# Nanobody edits against an inhibitor I9 domain-containing protein

The target was an inhibitor I9 domain-containing protein from Agaricomycetes.

Target sequence: MSGKYIVVFKDHASQDQINDYVNQVTNNGGEVTQHYDTVLKGFAAEMPDHLLTSFQASDIIEYVEPDSIVTTQQ

Starting nanobody, numbered sequentially: QVQLQESGGGLVQAGGSLRLSCAGSGRISSLYRVAWFRQAPGKEREFVSSINLNTGLRVYRDSVKGRFTIARDNAANAVYLQMNSLKPEDTAVYYCAAINLPGELAYWGQGTQVTVSS

Computed backbone of the complex, before any changes:
């Protein structure tokens, strides 16, 4: 099962560390749909639910949450 | 356009408490998140805590967990940061930030000084 998620990293995470997680998403058949690099560092992704446990256990990820954000058209 | 005003800062002894307020001029309940950051002189701005305004989920930096509590008050159109067991290393200017969407720039308040004396 896949779901849509927002993954936000701690302020000390390097871009290389973030890219490793992007690669985990794509290597597991997911897709990163947006990248965040302003006040929040991270990404939005459609990814298999089984990645959730390992992402939530990471010491460089601040949080992972379901992507329930509605665009202006909705 | 949400504008934010912080208040509640001041001078407090170590072990003491302060409650910061982040009041919005526009309705904050439509935002993705409101977050607290802090910056000590000569240091980079760092994340402290945030609250997702749709789900109510709260996040804290590790060094403040168990000491700080973020909460919202929709009637007051505000977010609060209750800071307990304060330490000198908590000394900083505290900023609240309105985050409308995760990829957007935040709208920042002016900041409120918190000084914790030993």
């Amino acid at each position: 099962m896949s779901g849509k998620y927002i993954v936000v990293f701690k302020d000390h995470a390097s871009q290389d560390q973030i890219n490793d997680y992007v690669n985990q998403v794509t290597n597991n058949g997911g897709e990163v749909t947006q990248h965040y690099d302003t006040v929040l560092k991270g990404f939005a992704a459609e990814m298999p639910d089984h990645l959730l446990t390992s992402f939530q256990a990471s010491d460089i990820i601040e949080y992972v949450e379901p992507d329930s954000i509605v665009t202006t058209q909705q | 356009q949400v504008q934010l005003q912080e208040s509640g800062g001041g001078l407090v002894q170590a072990g003491g408490s302060l409650r910061l307020s982040c009041a919005g001029s526009g309705r904050i309940s439509s935002l993705y998140r409101v977050a607290w950051f802090r910056q000590a002189p000569g240091k980079e701005r760092e994340f402290v805590s945030s609250i997702n305004l749709n789900t109510g989920l709260r996040v804290y930096r590790d060094s403040v967990k168990g000491r700080f509590t973020i909460a919202r008050d929709n009637a007051a159109n505000a977010v609060y940061l209750q800071m307990n067991s304060l330490k000198p290393e908590d000394t900083a200017v505290y900023y609240c930030a309105a985050i409308n969407l995760p990829g957007e720039l935040a709208y920042w308040g002016q900041g409120t000084q918190v000084t914790v004396s030993s």

All structures and binding effects described here were computed rather than measured.

## Leucine 31 to tyrosine and glutamate 104 to aspartate

Changing leucine 31 to tyrosine and glutamate 104 to aspartate was predicted to be favorable for binding. In CDR3, Glu104 had hydrogen-bonded through its backbone to target Thr38. In a shifted pose, Asp104 packed against target Tyr36, Thr38 and Val39 and hydrogen-bonded to the backbone from Asp37 to Leu40. The shorter carboxylate plausibly suited this loop despite the like charge of Asp37.

Position 31 in CDR1 made no stable contact either way, but the edits were not tested separately. Both were carried forward in the parent, the best design so far.

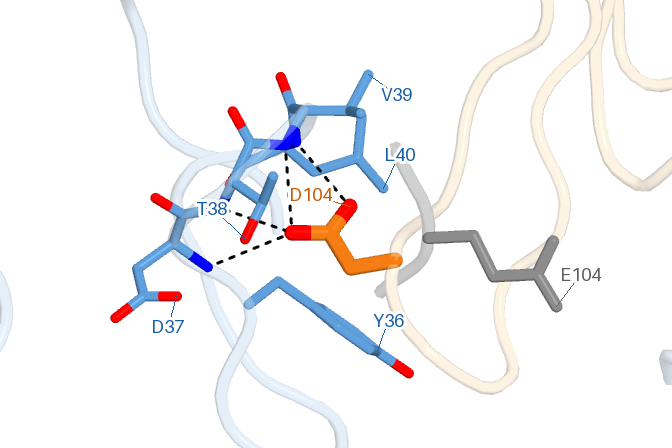
Glutamate 104 (gray) to aspartate (orange), with target residues Tyr36 to Leu40 in blue. The close-ups each come from a single predicted structure, whose polar contacts are dashed; the text goes by what most predictions agree on, which may be fewer bonds.

## Leucine 57 to serine and aspartate 104 to leucine

Our calculations indicated that leucine 57 to serine with aspartate 104 to leucine strongly disfavored complex formation. Position 57 in CDR2 still only grazed target Glu65. Leu104 packed against target Tyr36 and Leu40, but its nonpolar side chain could not replace the hydrogen bonds to the loop, probably the main cost.

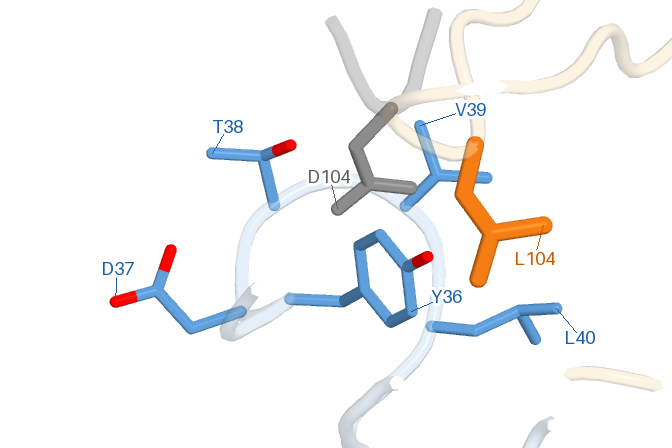
Aspartate 104 to leucine, with target residues Tyr36 to Leu40.

## Leucine 101 to methionine

With leucine 101 changed to methionine, predicted binding worsened sharply. Leu101 in CDR3 had rested against target Ile6 and Tyr36, whereas Met101 held no stable contact, and binder Asp104 stopped packing against target Thr38. Branched leucine may have fitted this hydrophobic patch better than flexible methionine.

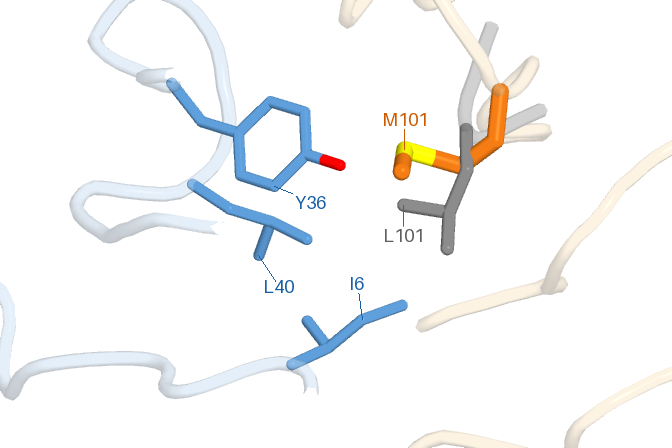
Leucine 101 to methionine, with target Ile6, Tyr36 and Leu40.

## Aspartate 104 to tyrosine

Changing aspartate 104 to tyrosine was predicted to weaken binding greatly. No reliable pose emerged, so the new contacts were unknown. A bulky aromatic ring presumably could not reproduce the small carboxylate's hydrogen bonds to the target loop.

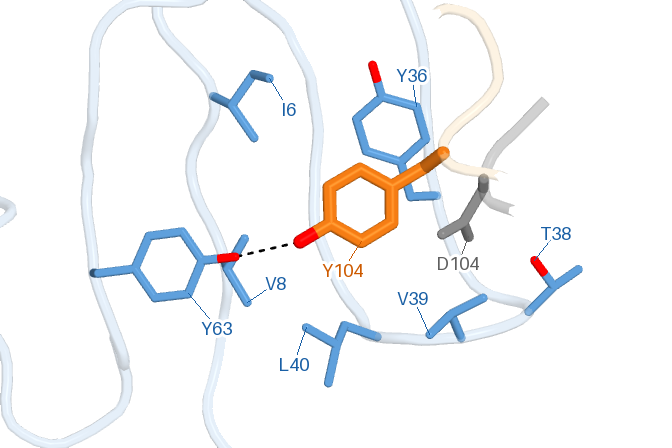
Aspartate 104 to tyrosine, with target residues including Tyr36, Thr38, Val39 and Leu40.

## Alanine 106 to leucine

With alanine 106 changed to leucine, the modelled nanobody engaged the target far less well than the parent did. Ala106 in CDR3 had packed against target Val39, and the variant could not be placed with confidence. There may have been too little room for a larger side chain.

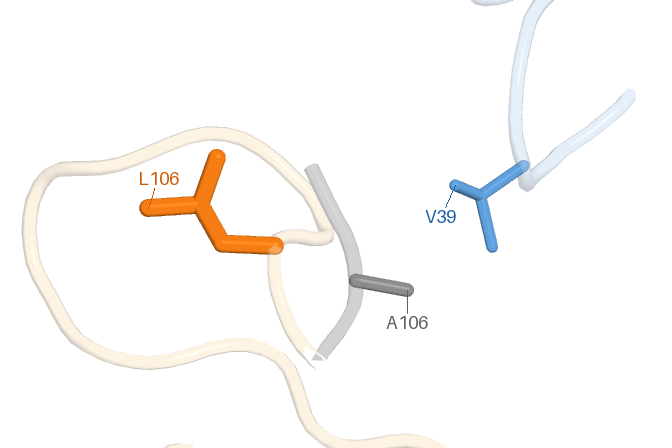
Alanine 106 to leucine, overlaid on the parent's pose, with target Val39.

## Serine 30 to histidine and leucine 105 to phenylalanine

The computed effect of serine 30 to histidine with leucine 105 to phenylalanine was unfavorable. Position 30 in CDR1 lost a marginal contact with target Gln73, while position 105 in CDR3 still only brushed Val39. Binder Tyr32 lost its hydrogen bonds to target Tyr63 and Glu65, suggesting an indirect cost that could not be assigned to either edit.

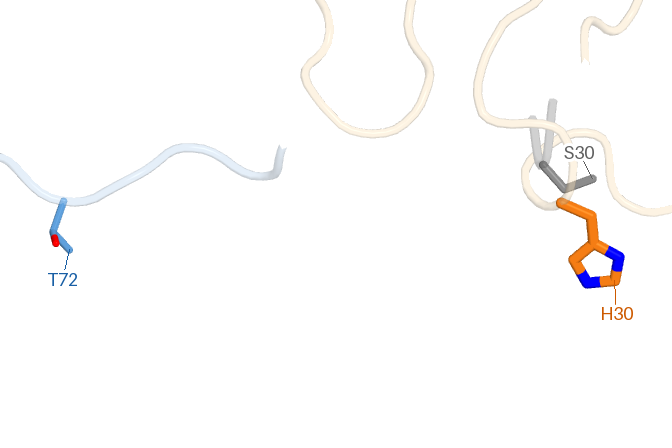
Serine 30 to histidine, with target Thr72.

## Valine 59 to arginine

Our calculations indicated that valine 59 to arginine strongly disfavored the complex. Val59 in CDR2 had packed against target Glu62 and Tyr63; Arg59 kept only Tyr63, despite Glu62's opposite charge. In the framework, Phe47 lost its contact with target Glu62, and binder Asp62 lost its salt bridge to target Lys10. These losses apparently outweighed new contacts from CDR1 and CDR3.

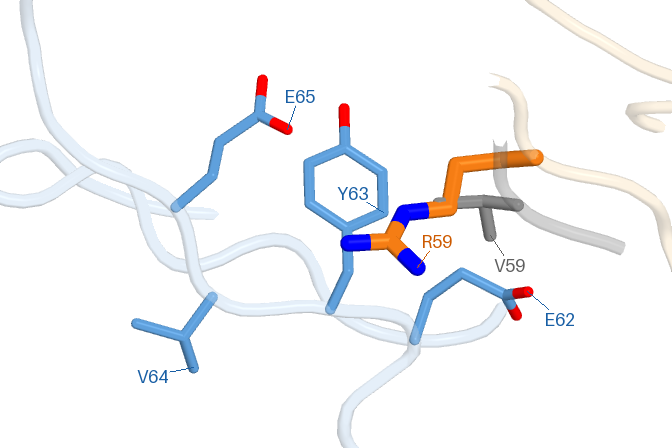
Valine 59 to arginine, with target residues Glu62 to Glu65.

## Tyrosine 32 to serine and asparagine 100 to glycine

After tyrosine 32 to serine and asparagine 100 to glycine, predicted binding worsened greatly, and the pose was uncertain. Tyr32 in CDR1 had packed against target Ile6 and Glu65 and hydrogen-bonded to Tyr63 and Glu65, while Asn100 in CDR3 had only skimmed Gln73. Losing the tyrosine seemed the likelier cause, although glycine might also have loosened CDR3.

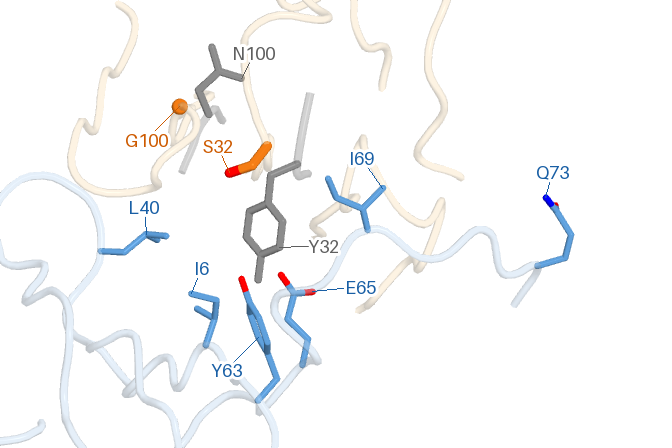
Tyrosine 32 to serine and asparagine 100 to glycine, with target residues including Ile6, Tyr63, Glu65 and Gln73.

## Tyrosine 32 to leucine and asparagine 54 to phenylalanine

Together, tyrosine 32 to leucine and asparagine 54 to phenylalanine were predicted to weaken binding. Leu32, lacking the ring and hydroxyl, lost the tyrosine's contacts and merely grazed target Ile69. In CDR2, Asn54 had packed against Ile69, whereas Phe54 only brushed it and Ser68. The pose shifted, and contacts gained elsewhere apparently did not compensate.

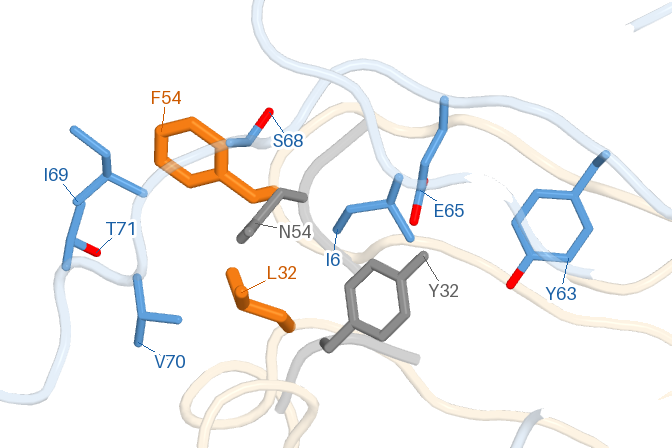
Tyrosine 32 to leucine and asparagine 54 to phenylalanine, with target residues including Tyr63, Glu65, Ser68 and Ile69.

## Valine 59 to isoleucine and aspartate 104 to glutamate

With valine 59 to isoleucine and aspartate 104 to glutamate in place, predicted engagement fell far below the parent's, and no dependable pose was found. Each edit added just one carbon. Glutamate's extra length may have disrupted the hydrogen bonds to the target loop, consistent with the first variant, but crowding by Ile59 near target Glu62 and Tyr63 could not be excluded.

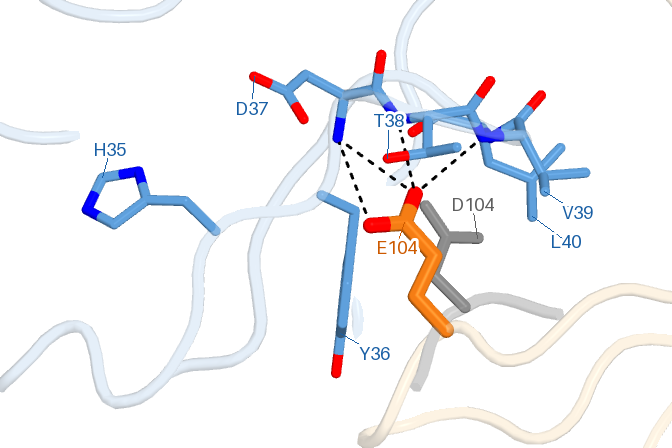
Aspartate 104 to glutamate, with target residues His35 to Leu40.

## Leucine 57 to alanine

Changing leucine 57 to alanine was computed to be favorable for binding. Both side chains made only glancing contact with target Glu65, so the contacts did not explain the gain. This variant became the parent.

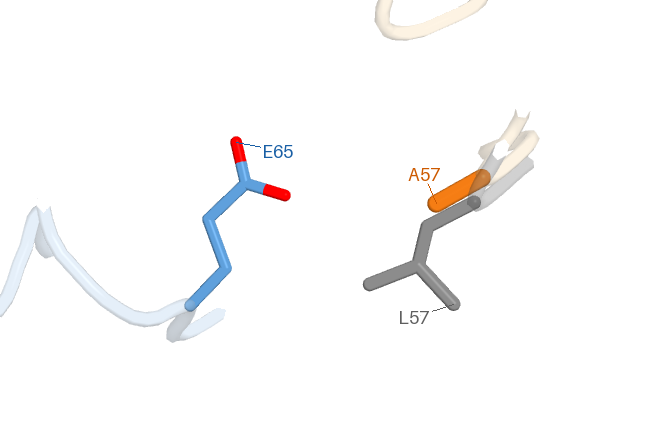
Leucine 57 to alanine, with target Glu65.

## Tyrosine 32 to aspartate and leucine 105 to glutamate

Our calculations indicated that tyrosine 32 to aspartate with leucine 105 to glutamate strongly disfavored complex formation. Asp32 kept none of the contacts with target Tyr63 and Glu65, while position 105 stayed at the edge of Val39. Binder Arg61 also lost its salt bridge to target Asp11. Adding negative charge near an acidic surface may have compounded the loss of the ring.

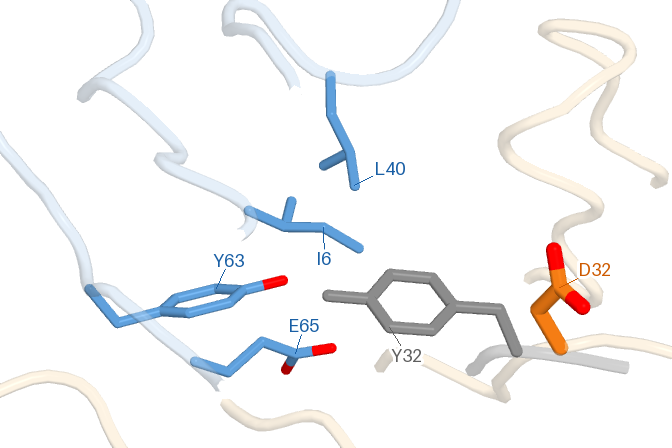
Tyrosine 32 to aspartate, with target Ile6, Leu40, Tyr63 and Glu65.

## Tyrosine 32 to isoleucine and aspartate 104 to threonine

After tyrosine 32 to isoleucine and aspartate 104 to threonine, predicted binding worsened markedly, with no trustworthy pose. The replaced residues had hydrogen-bonded to the target's strand at Tyr63 and Glu65 and its loop at Asp37 and Thr38, respectively, so two anchors may have been weakened at once.

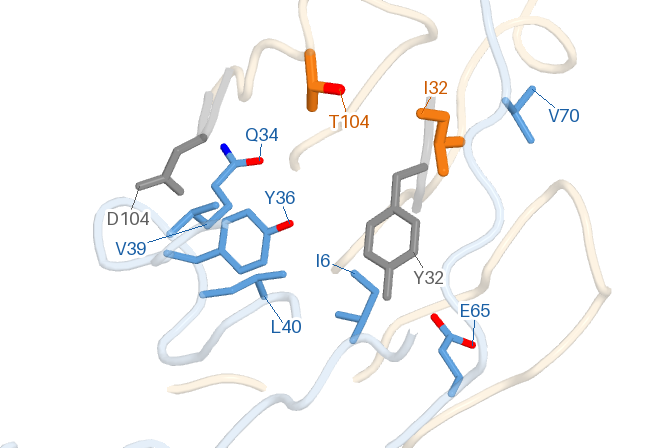
Tyrosine 32 to isoleucine and aspartate 104 to threonine, overlaid on the parent's pose, with target residues including Ile6, Tyr36, Val39 and Glu65.

## Glycine 103 to asparagine

Changing glycine 103 to asparagine was predicted to strengthen binding. Gly103 in CDR3 had scarcely reached target Gln34, and Asn103 made no lasting contact, leaving the gain unexplained by contacts. Replacing glycine might have stiffened the backbone beside binder Asp104. This variant became the parent.

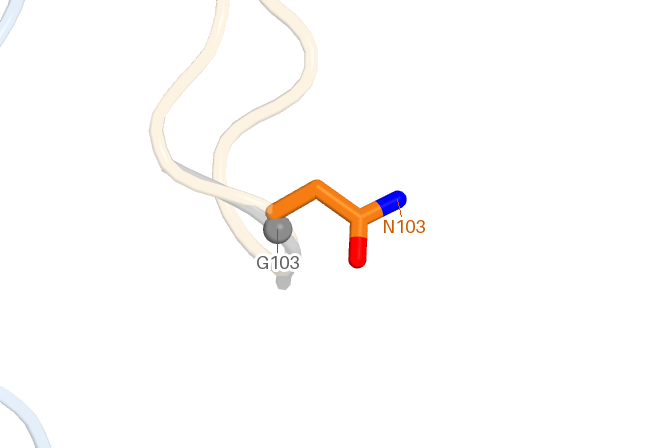
Glycine 103 to asparagine, with no target residue near enough to be drawn.

## Asparagine 54 to proline

With asparagine 54 changed to proline, the target was predicted to be engaged far less well than by the parent. Asn54 had lightly touched target Ser68, and Pro54 made no stable contact. Binder Asn52 lost its hydrogen bond to target Glu65, and Arg61 its salt bridge to target Asp11, suggesting that proline's constrained backbone distorted CDR2.

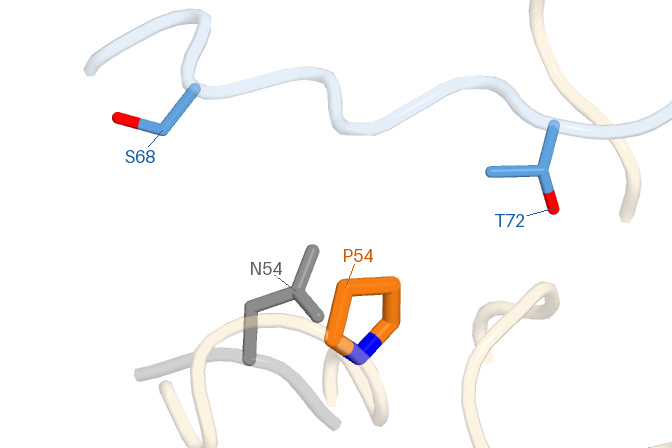
Asparagine 54 to proline, with target Ser68 and Thr72.

## Tyrosine 32 to valine

The predicted effect of tyrosine 32 to valine was highly unfavorable, and the pose was unresolved. Tyr32 had packed against target Ile6, Glu65 and Ile69 and hydrogen-bonded to Tyr63 and Glu65. Valine offered neither the reach nor the hydroxyl, and this single edit supported the importance of Tyr32 suggested by the paired edits.

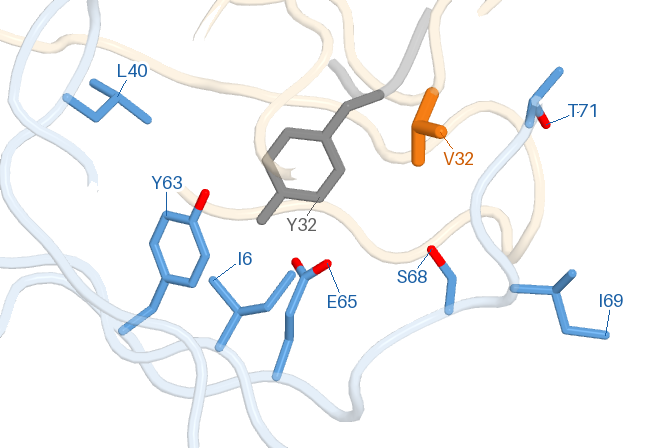
Tyrosine 32 to valine, with target residues including Ile6, Tyr63, Glu65 and Ile69.

## The final design and what the predictions favored

The best design combined leucine 31 to tyrosine, leucine 57 to alanine, glycine 103 to asparagine and glutamate 104 to aspartate. It was predicted to bind far better than the starting nanobody, with a confidently modelled interface.

Final sequence: QVQLQESGGGLVQAGGSLRLSCAGSGRISSYYRVAWFRQAPGKEREFVSSINLNTGARVYRDSVKGRFTIARDNAANAVYLQMNSLKPEDTAVYYCAAINLPNDLAYWGQGTQVTVSS

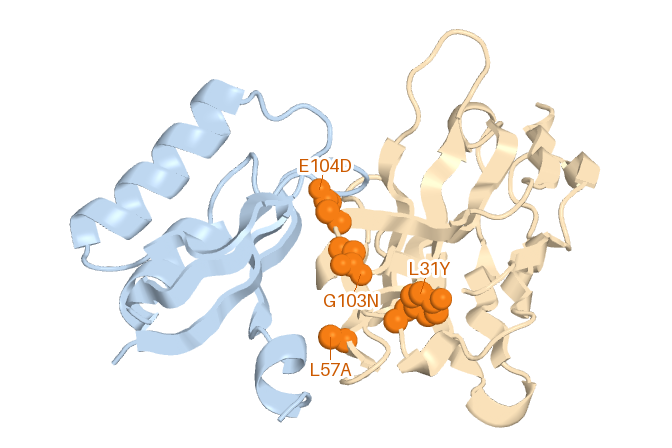
The final complex, with the target in pale blue, the binder in pale orange and side chains differing from the start as orange spheres.

The predictions favored two polar anchors: a tyrosine at binder position 32, combining ring packing with hydrogen bonds to target Tyr63 and Glu65, and a short carboxylate at 104, facing the target backbone at Asp37 and Thr38. Around them, they favored closely fitted hydrophobic side chains: leucine at 101 against target Ile6 and Tyr36, alanine at 106 against Val39, and valine at 59 against Tyr63.

Other contacts came from positions that were never edited. Binder Phe37, Ile99 and Trp108 surrounded target Val39, while binder Arg33, Arg61 and Asp62 formed salt bridges with target Glu65, Asp11 and Lys10, respectively. At the periphery, the predictions favored Ala57 and Asn103 in the binder despite little direct contact. They argued against replacing Tyr32 or Asp104, enlarging residues 59 or 106, and introducing methionine at 101 or proline at 54.